Design review of a minibinder against Fusobacterium necrogenes RnfG

The target is the predicted RnfG subunit of NADH:ubiquinone oxidoreductase from Fusobacterium necrogenes, or possibly one domain of it. The site spans a largely hydrophobic N-terminal helix and the loop after it, strands bearing several acidic residues, and a later helix with mixed charged and nonpolar side chains.

Target sequence: MKKILFMMAVLSVVAISAEVKEGVGKGYKGDIKLGVEVEGDKIVDIKVLECKESANIGGKALPKLIEQALVKQSADIDNVAGASRTSKGFKEALNNALGK

Starting binder, 93 residues: SMKDFIKENREELLEILTKSQIENLKILKEILKSLKETYNQLLKAIKNALKGDPDAEIYVRYYAARFIVKIELVRRKIARIIGAIILIKIVLN

In silico complex, binder last:
Amino acid sequence: MKKILFMMAVLSVVAISAEVKEGVGKGYKGDIKLGVEVEGDKIVDIKVLECKESANIGGKALPKLIEQALVKQSADIDNVAGASRTSKGFKEALNNALGK
Amino acid sequence: SMKDFIKENREELLEILTKSQIENLKILKEILKSLKETYNQLLKAIKNALKGDPDAEIYVRYYAARFIVKIELVRRKIARIIGAIILIKIVLN
């Protein structure tokens, strides 16, 4: 019992590096491709690698979606009003990157 | 027993813990650099909002969320560093 707990404690202090995972989802005008930086169970950053959505409506949705995903640490986020297909493609891309 | 395990493996345990400590410090340094960059981006977004840019709030929220995530990463690395120090003291005793 104490030996196993000690081994678990040693493993818990081992360094963990971030890695980048890519994901793709189908948006309104084309694919949305994300680079998702992950460290352990934590979403550290989400970068848009490809997006053909309109800059005015679809493009303005992406910062809002990224903010929600970072706060919630999940793809289970709200659609942006007026950009439901862009929002759906973003969630698909994020889930795809996280292996869900 | 835990004391026997430590005694039999002292040198190996110290190597693992010391190497992990050095690596966690290197990673912490990189996270702190990234945190400073995000802070500067957040300040820039706030300045744009003060100039009356109607979309600036979106970017303030975006960079604030990124900043908060990096604060949590700093907290996690500090906890690992402290934990390794405690374990090293146990192994040496």

The binder meets the target with two helices. The first lies against the N-terminal helix and loop, while the second reaches across the whole site. All structures and changes in binding here are predictions, not measurements. Each mutant is made from, and compared with, the parent sequence, meaning the best design so far. Changes always refer to binder residues.

Mutant 1. Relative to the parent sequence, Tyr59Trp is predicted to give a roughly equivalent binder. Tyrosine and tryptophan at this second-helix position both rest against target Pro63. The larger ring finds no additional partner, which may be why it adds nothing, and Tyr59 stays.

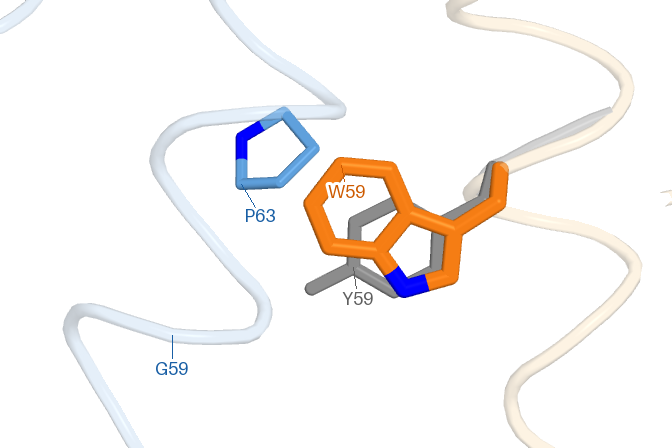
Tyr59Trp beside target Gly59 and Pro63, with the old side chain in gray, the new one in orange and target residues in blue. The close-ups each come from a single predicted structure, whose polar contacts are dashed; only those that persist from model to model count as bonds in the text.

Mutant 2. Judged against the parent sequence, Phe5Ile + Asn24Pro + Ile27Gln + Lys77Gln greatly diminishes predicted binding. Binder Phe5 gives up its packing against target Lys3, Phe6 and Met7. Binder Asn24 and Lys77 lose their hydrogen bonds to the target loop backbone, and the lysine's salt bridge to target Glu39 also goes. Position 27 remains peripheral. Proline may additionally distort the first helix, but no single change can be blamed, and none is kept.

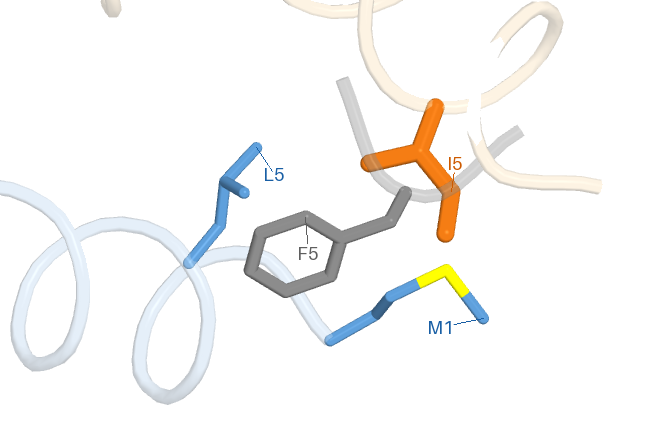
Phe5Ile near target Met1 and Leu5, with the old binder laid onto the new pose.

Mutant 3. The computed effect of Arg80His on binding is detrimental. From the binder's second helix, Arg80 hydrogen-bonds to the backbone of target Ser12 and lies along Val13 and Ile16, whereas histidine only grazes this region. Binder Lys77 also loses its bond to the target Ile16 backbone. Histidine probably lacks the reach to engage the loop, and Arg80 is retained.

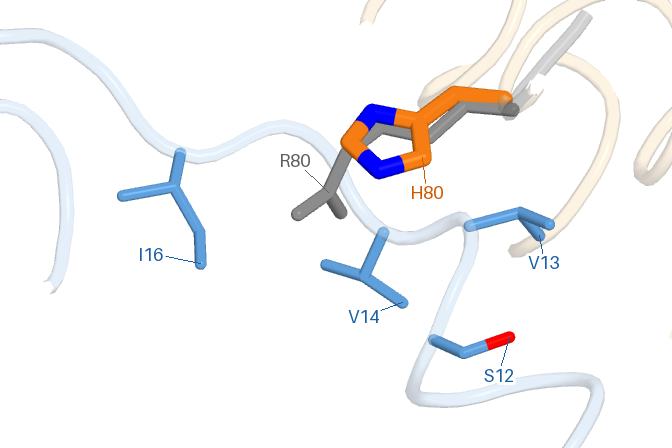
Arg80His with target Ser12, Val13, Val14 and Ile16.

Mutant 4. With Leu13Lys, the modelled complex is likely much looser than with the parent sequence. Either side chain at this first-helix position touches target Phe6, but lysine brings a charge to a hydrophobic surface, where shedding water is probably costly. Farther along, binder Ser20 loses its hydrogen bonds to the backbone of target Val13 and Ala15. The leucine stays.

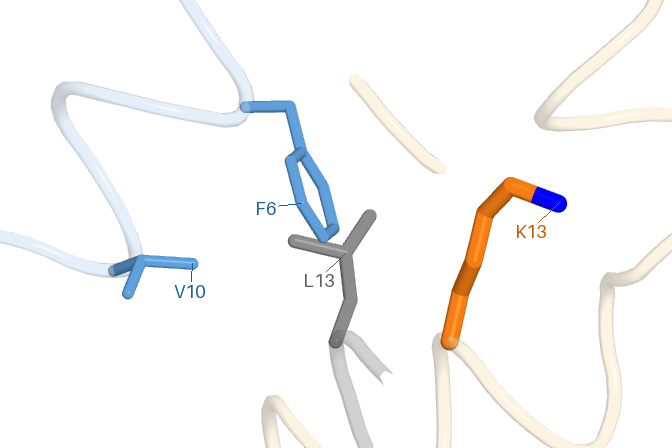
Leu13Lys with target Phe6 and Val10.

Mutant 5. The binder carrying Val69Ile is predicted to outperform the parent sequence. Valine, in the second helix, touches target Lys42, Val44 and Leu70, while isoleucine keeps only Leu70, so its own contacts do not explain the gain. The benefit may come from a shift nearby: binder Tyr62 gains a hydrogen bond to target Asp45 and packing against Leu70, although binder Asp55 loses its salt bridge to target Lys60. This mutant becomes the parent sequence.

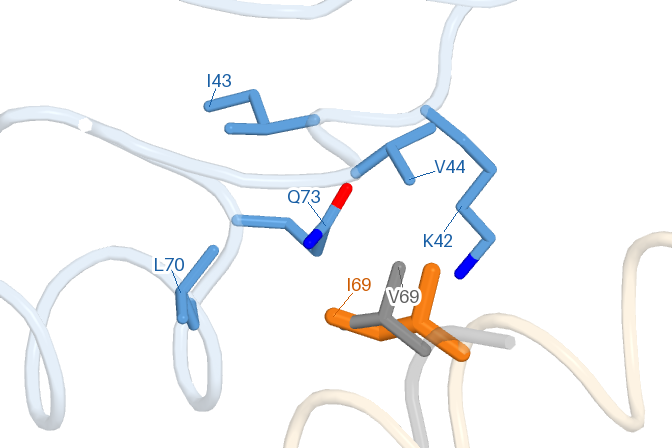
Val69Ile among target Lys42, Ile43, Val44, Leu70 and Gln73.

Mutant 6. Relative to the new parent sequence, Arg61Gly makes a poorer binder in the prediction. The second-helix arginine lies against target Glu67 and forms a salt bridge with it, which glycine cannot do. Binder Tyr62 also lets go of target Asp45 and Leu70, while binder Asp55 regains target Lys60. The lost charge pair and glycine's low helix propensity are both plausible costs. The change is not adopted here.

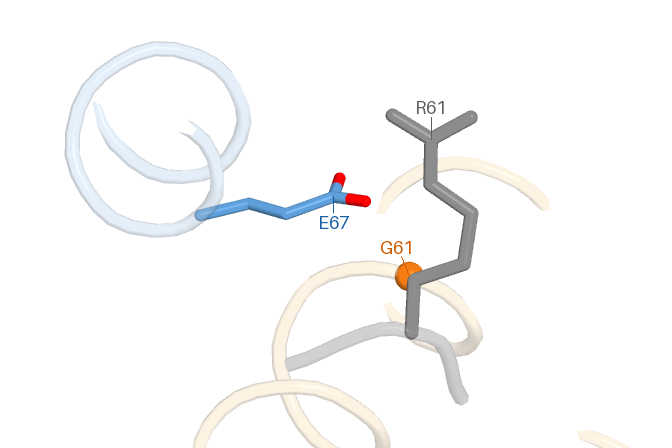
Arg61Gly opposite target Glu67.

Mutant 7. Compared with the parent sequence, Ser20Thr + Ile58Val + Tyr62Glu + Lys77Phe confers weaker predicted binding. Binder positions 20 and 77 exchange their hydrogen bonds to the target backbone for simple packing, and Phe77 cannot form the salt bridge with target Glu39. Binder Glu62 lacks tyrosine's bond to target Asp45, and the shorter Val58 no longer reaches target Glu67. The loss of polar pairings probably contributes, and the set is discarded.

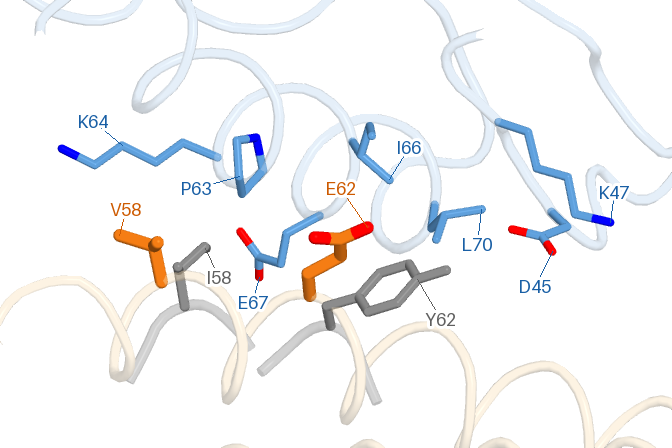
Tyr62Glu and Ile58Val with target residues including Asp45, Pro63, Ile66 and Glu67.

Mutant 8. The predicted effect of Gln21Asn on binding is neutral. Neither amide at this first-helix position makes a lasting contact with the target, so shortening the side chain appears to cost the interface nothing. The parent sequence keeps Gln21.

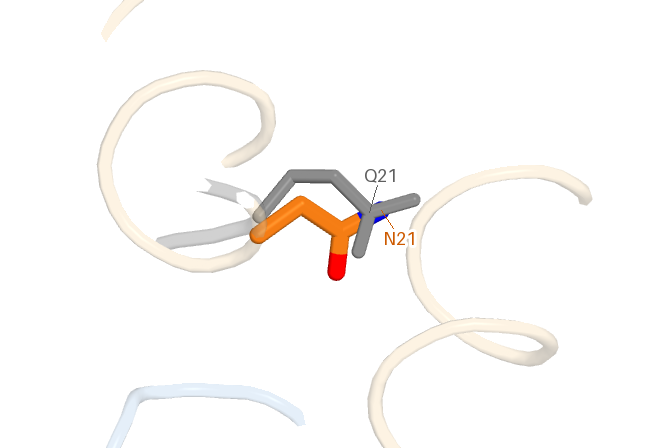
Gln21Asn, with no target residue close enough to be drawn.

Mutant 9. The complex bearing Phe5Asp + Tyr59Ile + Arg80Gln + Leu87Val is expected to be looser than that of the parent sequence. Binder Leu87 covers target Phe6, Ala9, Val10 and Val13, and valine holds none of them. Binder Asp5 touches only target Met1, Gln80 loses the bond to the target Ser12 backbone, and position 59 has little contact to lose. A weakened grip on the target's N-terminal helix is the likely shared cause. None of these changes carries forward.

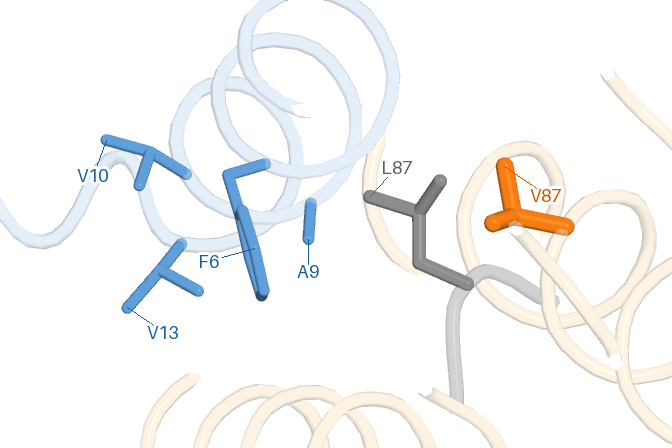
Leu87Val facing target Phe6, Ala9, Val10 and Val13.

Mutant 10. The binder carrying Lys77Arg about matches the parent sequence in computed binding. Arginine reproduces lysine's hydrogen bond to the target Ile16 backbone and its salt bridge with Glu39. Either long, positive side chain seems able to serve this second-helix position, and the parent sequence is unchanged.

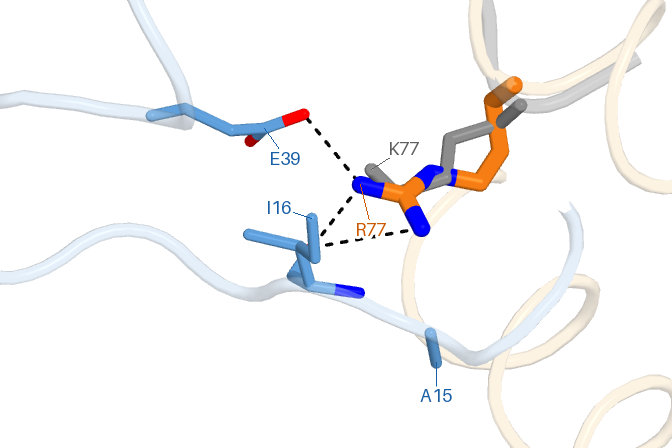
Lys77Arg with target Ala15, Ile16 and Glu39.

Mutant 11. Relative to the parent sequence, Glu23Met yields a binder of much the same predicted strength. Both side chains lean from the first helix onto target Ala15, suggesting that this contact does not depend on the charge. Glu23 remains.

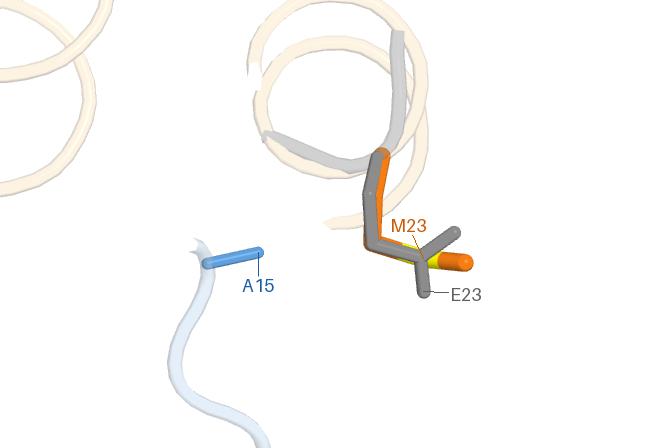
Glu23Met beside target Ala15.

Mutant 12. Judged against the parent sequence, Arg61Gly + Ile69Val + Leu73Arg + Lys77Arg improves predicted binding. Binder Leu73 simply rests on target Glu39, Lys42 and Val44, whereas Arg73 forms salt bridges with target Glu37 and Glu39 and still lies against Val44. Binder Val69 touches target Val44 as well as Leu70, Arg77 preserves lysine's interactions, and Gly61 forfeits the bridge to target Glu67. A positive charge facing the acidic strand is an attractive explanation, since Arg61Gly alone is unfavorable and Lys77Arg alone neutral, but Leu73Arg is not tested by itself. All four changes enter the parent sequence, returning position 69 to valine.

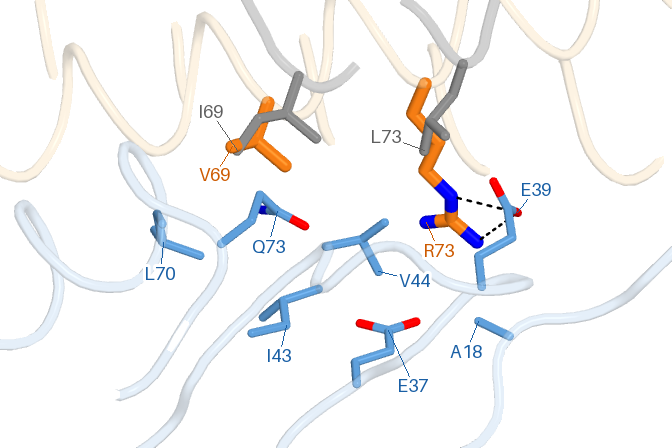
Leu73Arg and Ile69Val with target residues including Glu37, Glu39, Val44 and Leu70.

Mutant 13. The modelled effect of Leu13Lys + Ser20Leu + Arg77Gln + Ala84Leu on this parent sequence is detrimental. Binder Leu20 and Gln77 lack their predecessors' hydrogen bonds to the target backbone, and position 77 loses its salt bridge to target Glu39. Binder Lys13 scarcely reaches target Phe6, while Leu84 touches target Val13 as alanine does. The result agrees with the cost of Leu13Lys alone, though the lost polar bonds may also matter. The set is dropped.

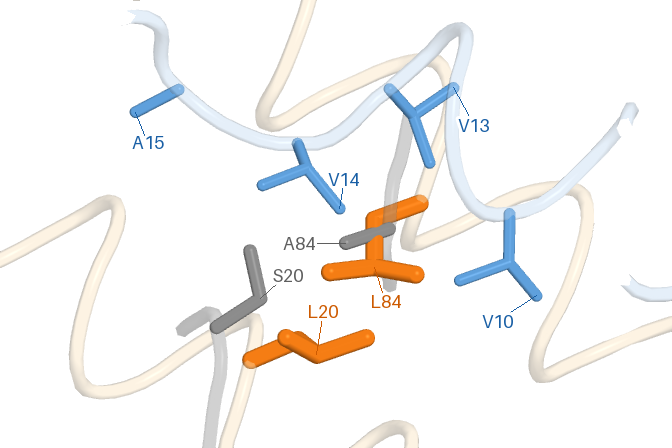
Ser20Leu and Ala84Leu with target Val10, Val13, Val14 and Ala15.

Mutant 14. With Arg66Tyr, the predicted complex is likely no tighter or looser than with the parent sequence. The second-helix arginine forms a salt bridge with target Asp45. Tyrosine instead hydrogen-bonds to target Asp45 and the Ile46 backbone, and settles against Ile66 and Leu70. These gains may merely offset the lost charge pair, and Arg66 stays.

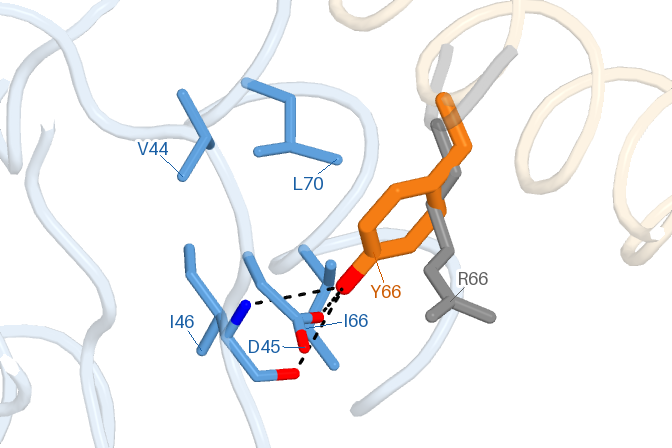
Arg66Tyr among target Val44, Asp45, Ile46, Ile66 and Leu70.

Mutant 15. The binder carrying Leu17Lys + Val69Ile + Arg77Phe + Arg80Glu is computed to underperform the parent sequence. Binder Phe77 and Glu80 touch target Ile16, but the arginines' backbone hydrogen bonds are gone, as is the bridge from position 77 to target Glu39. Binder Lys17 gains a bond to the target Ala9 backbone, and Ile69 keeps valine's partners. Removing positive hydrogen-bond donors near an acidic strand plausibly outweighs the gains. Nothing is carried forward.

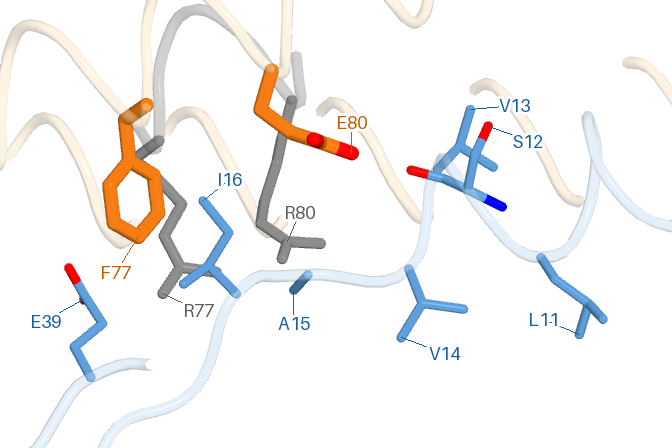
Arg80Glu and Arg77Phe with target Leu11 through Ile16 and Glu39.

Mutant 16. Relative to the current parent sequence, Gln21Asn again gives an equivalent binder in the prediction. Neither residue engages the target steadily in this background either, and glutamine is kept.

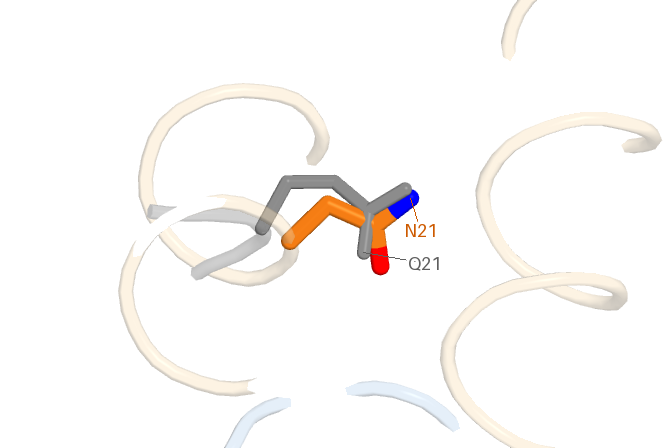
Gln21Asn, with no target residue near enough to appear.

Mutant 17. Set against the parent sequence, Ile58Val + Tyr62Met + Ala65Ser + Arg80Lys sharply reduces predicted binding. In the parent sequence, Ile58, Tyr62 and Ala65 line the target helix from Lys60 to Leu70, and binder Arg80 bonds to the backbone of target Ser12 and Val14. The mutant cannot be placed reliably on the target, so its contacts are unknown. Disturbing two separate patches at once may be responsible, and the changes are rejected.

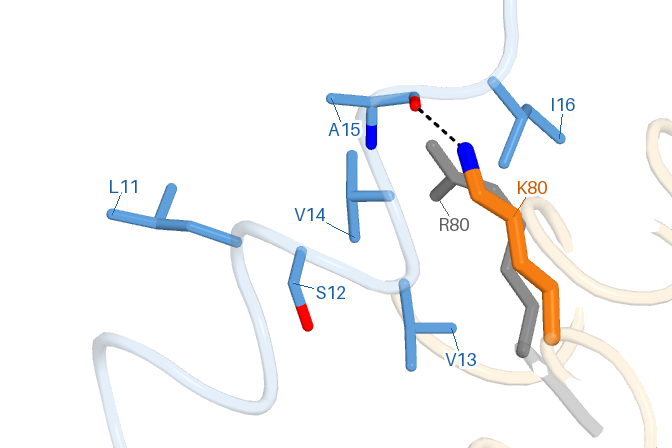
Arg80Lys with target Leu11 through Ile16.

Mutant 18. The expected effect of Phe5Asn + Ile27Leu + Ile58Tyr + Ala65Phe on binding is strongly detrimental. No trustworthy arrangement of the complex emerges, leaving only the old contacts to reason from. Asparagine removes the ring that covers target Lys3, Phe6 and Met7. Bulky aromatics may crowd the target helix where binder Ile58 meets target Pro63 and binder Ala65 meets target Glu67 and Leu70. Binder Ile27 only skims the loop. The parent sequence stands.

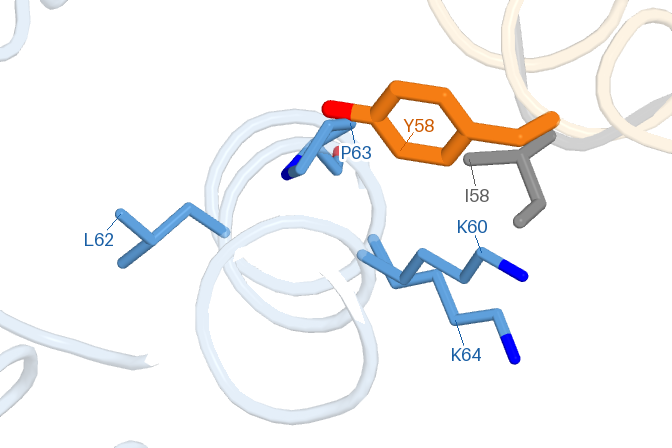
Ile58Tyr near target Lys60, Leu62, Pro63 and Lys64, with the mutant laid onto the earlier design's pose.

Mutant 19. The complex bearing Leu13Gln + Ile27Ala + Tyr62Phe + Arg73Phe is predicted to be looser than that of the parent sequence. Binder Phe73 spreads over target Glu39, Lys42, Ile43 and Val44 but cannot replace the salt bridges to Glu37 and Glu39. Binder Gln13 puts a polar group against target Phe6, Phe62 keeps tyrosine's packing, and Ala27 has no lasting contact. The lost charge pairs and the polarity at position 13 are both reasonable suspects, and the set is not kept.

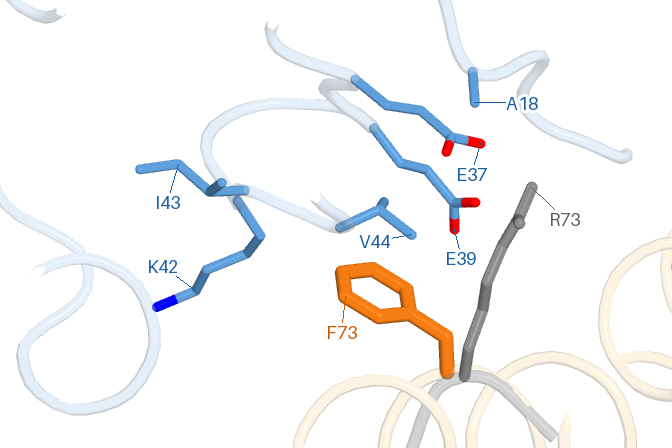
Arg73Phe with target Ala18, Glu37, Glu39, Lys42, Ile43 and Val44.

The best design overall is mutant 12, which differs from the start by Arg61Gly + Leu73Arg + Lys77Arg. It is predicted to bind far better than the starting binder, and its interface is modelled with confidence.

Final sequence: SMKDFIKENREELLEILTKSQIENLKILKEILKSLKETYNQLLKAIKNALKGDPDAEIYVGYYAARFIVKIERVRRRIARIIGAIILIKIVLN

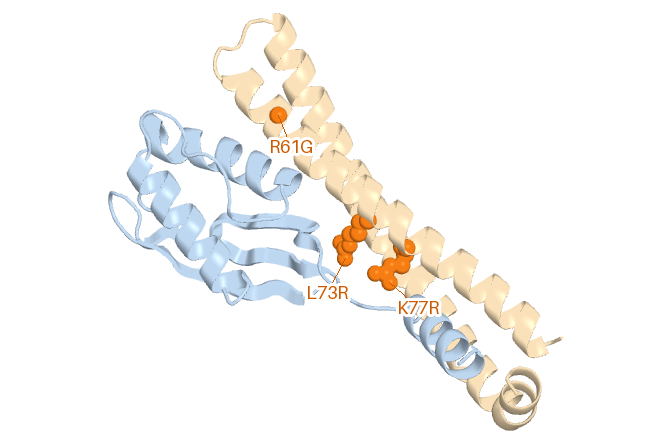
The whole final complex, with the target in pale blue, the binder in pale orange and side chains that differ from the start as orange spheres.

The predictions favor a binder that covers the target's N-terminal helix with hydrophobic side chains. Binder Phe5, Leu13 and Leu87 gather around target Phe6, supported by binder Met2 and Ile6. The evidence is most direct at position 13, where lysine alone is very costly. Polar residues at position 5 and a shorter one at 87 appear only within unfavorable combinations.

At the target's loop and acidic strands, the predictions favor hydrogen-bond donors and long, positive side chains. Binder Ser20, Asn24 and Arg80 hold the target backbone, lysine or arginine at 77 links target Ile16 and Glu39, and binder Arg73 pairs with target Glu37 and Glu39. Every mutant that replaces Arg80 or removes the charge at 77 fares worse, although only Arg80His isolates such a loss.

Along the later target helix, the favored designs keep binder Ile58, Tyr62, a small Ala65, and valine or isoleucine at 69. Gly61 should not be read as a preference, since that change is unfavorable alone. Tyr59Trp, Gln21Asn, Glu23Met and Arg66Tyr are tolerated without predicted gain. The things to avoid are charge against target Phe6, loss of the donors and positive charges facing the loop and strands, and, more tentatively, proline within the first helix or large rings at binder positions 58 and 65.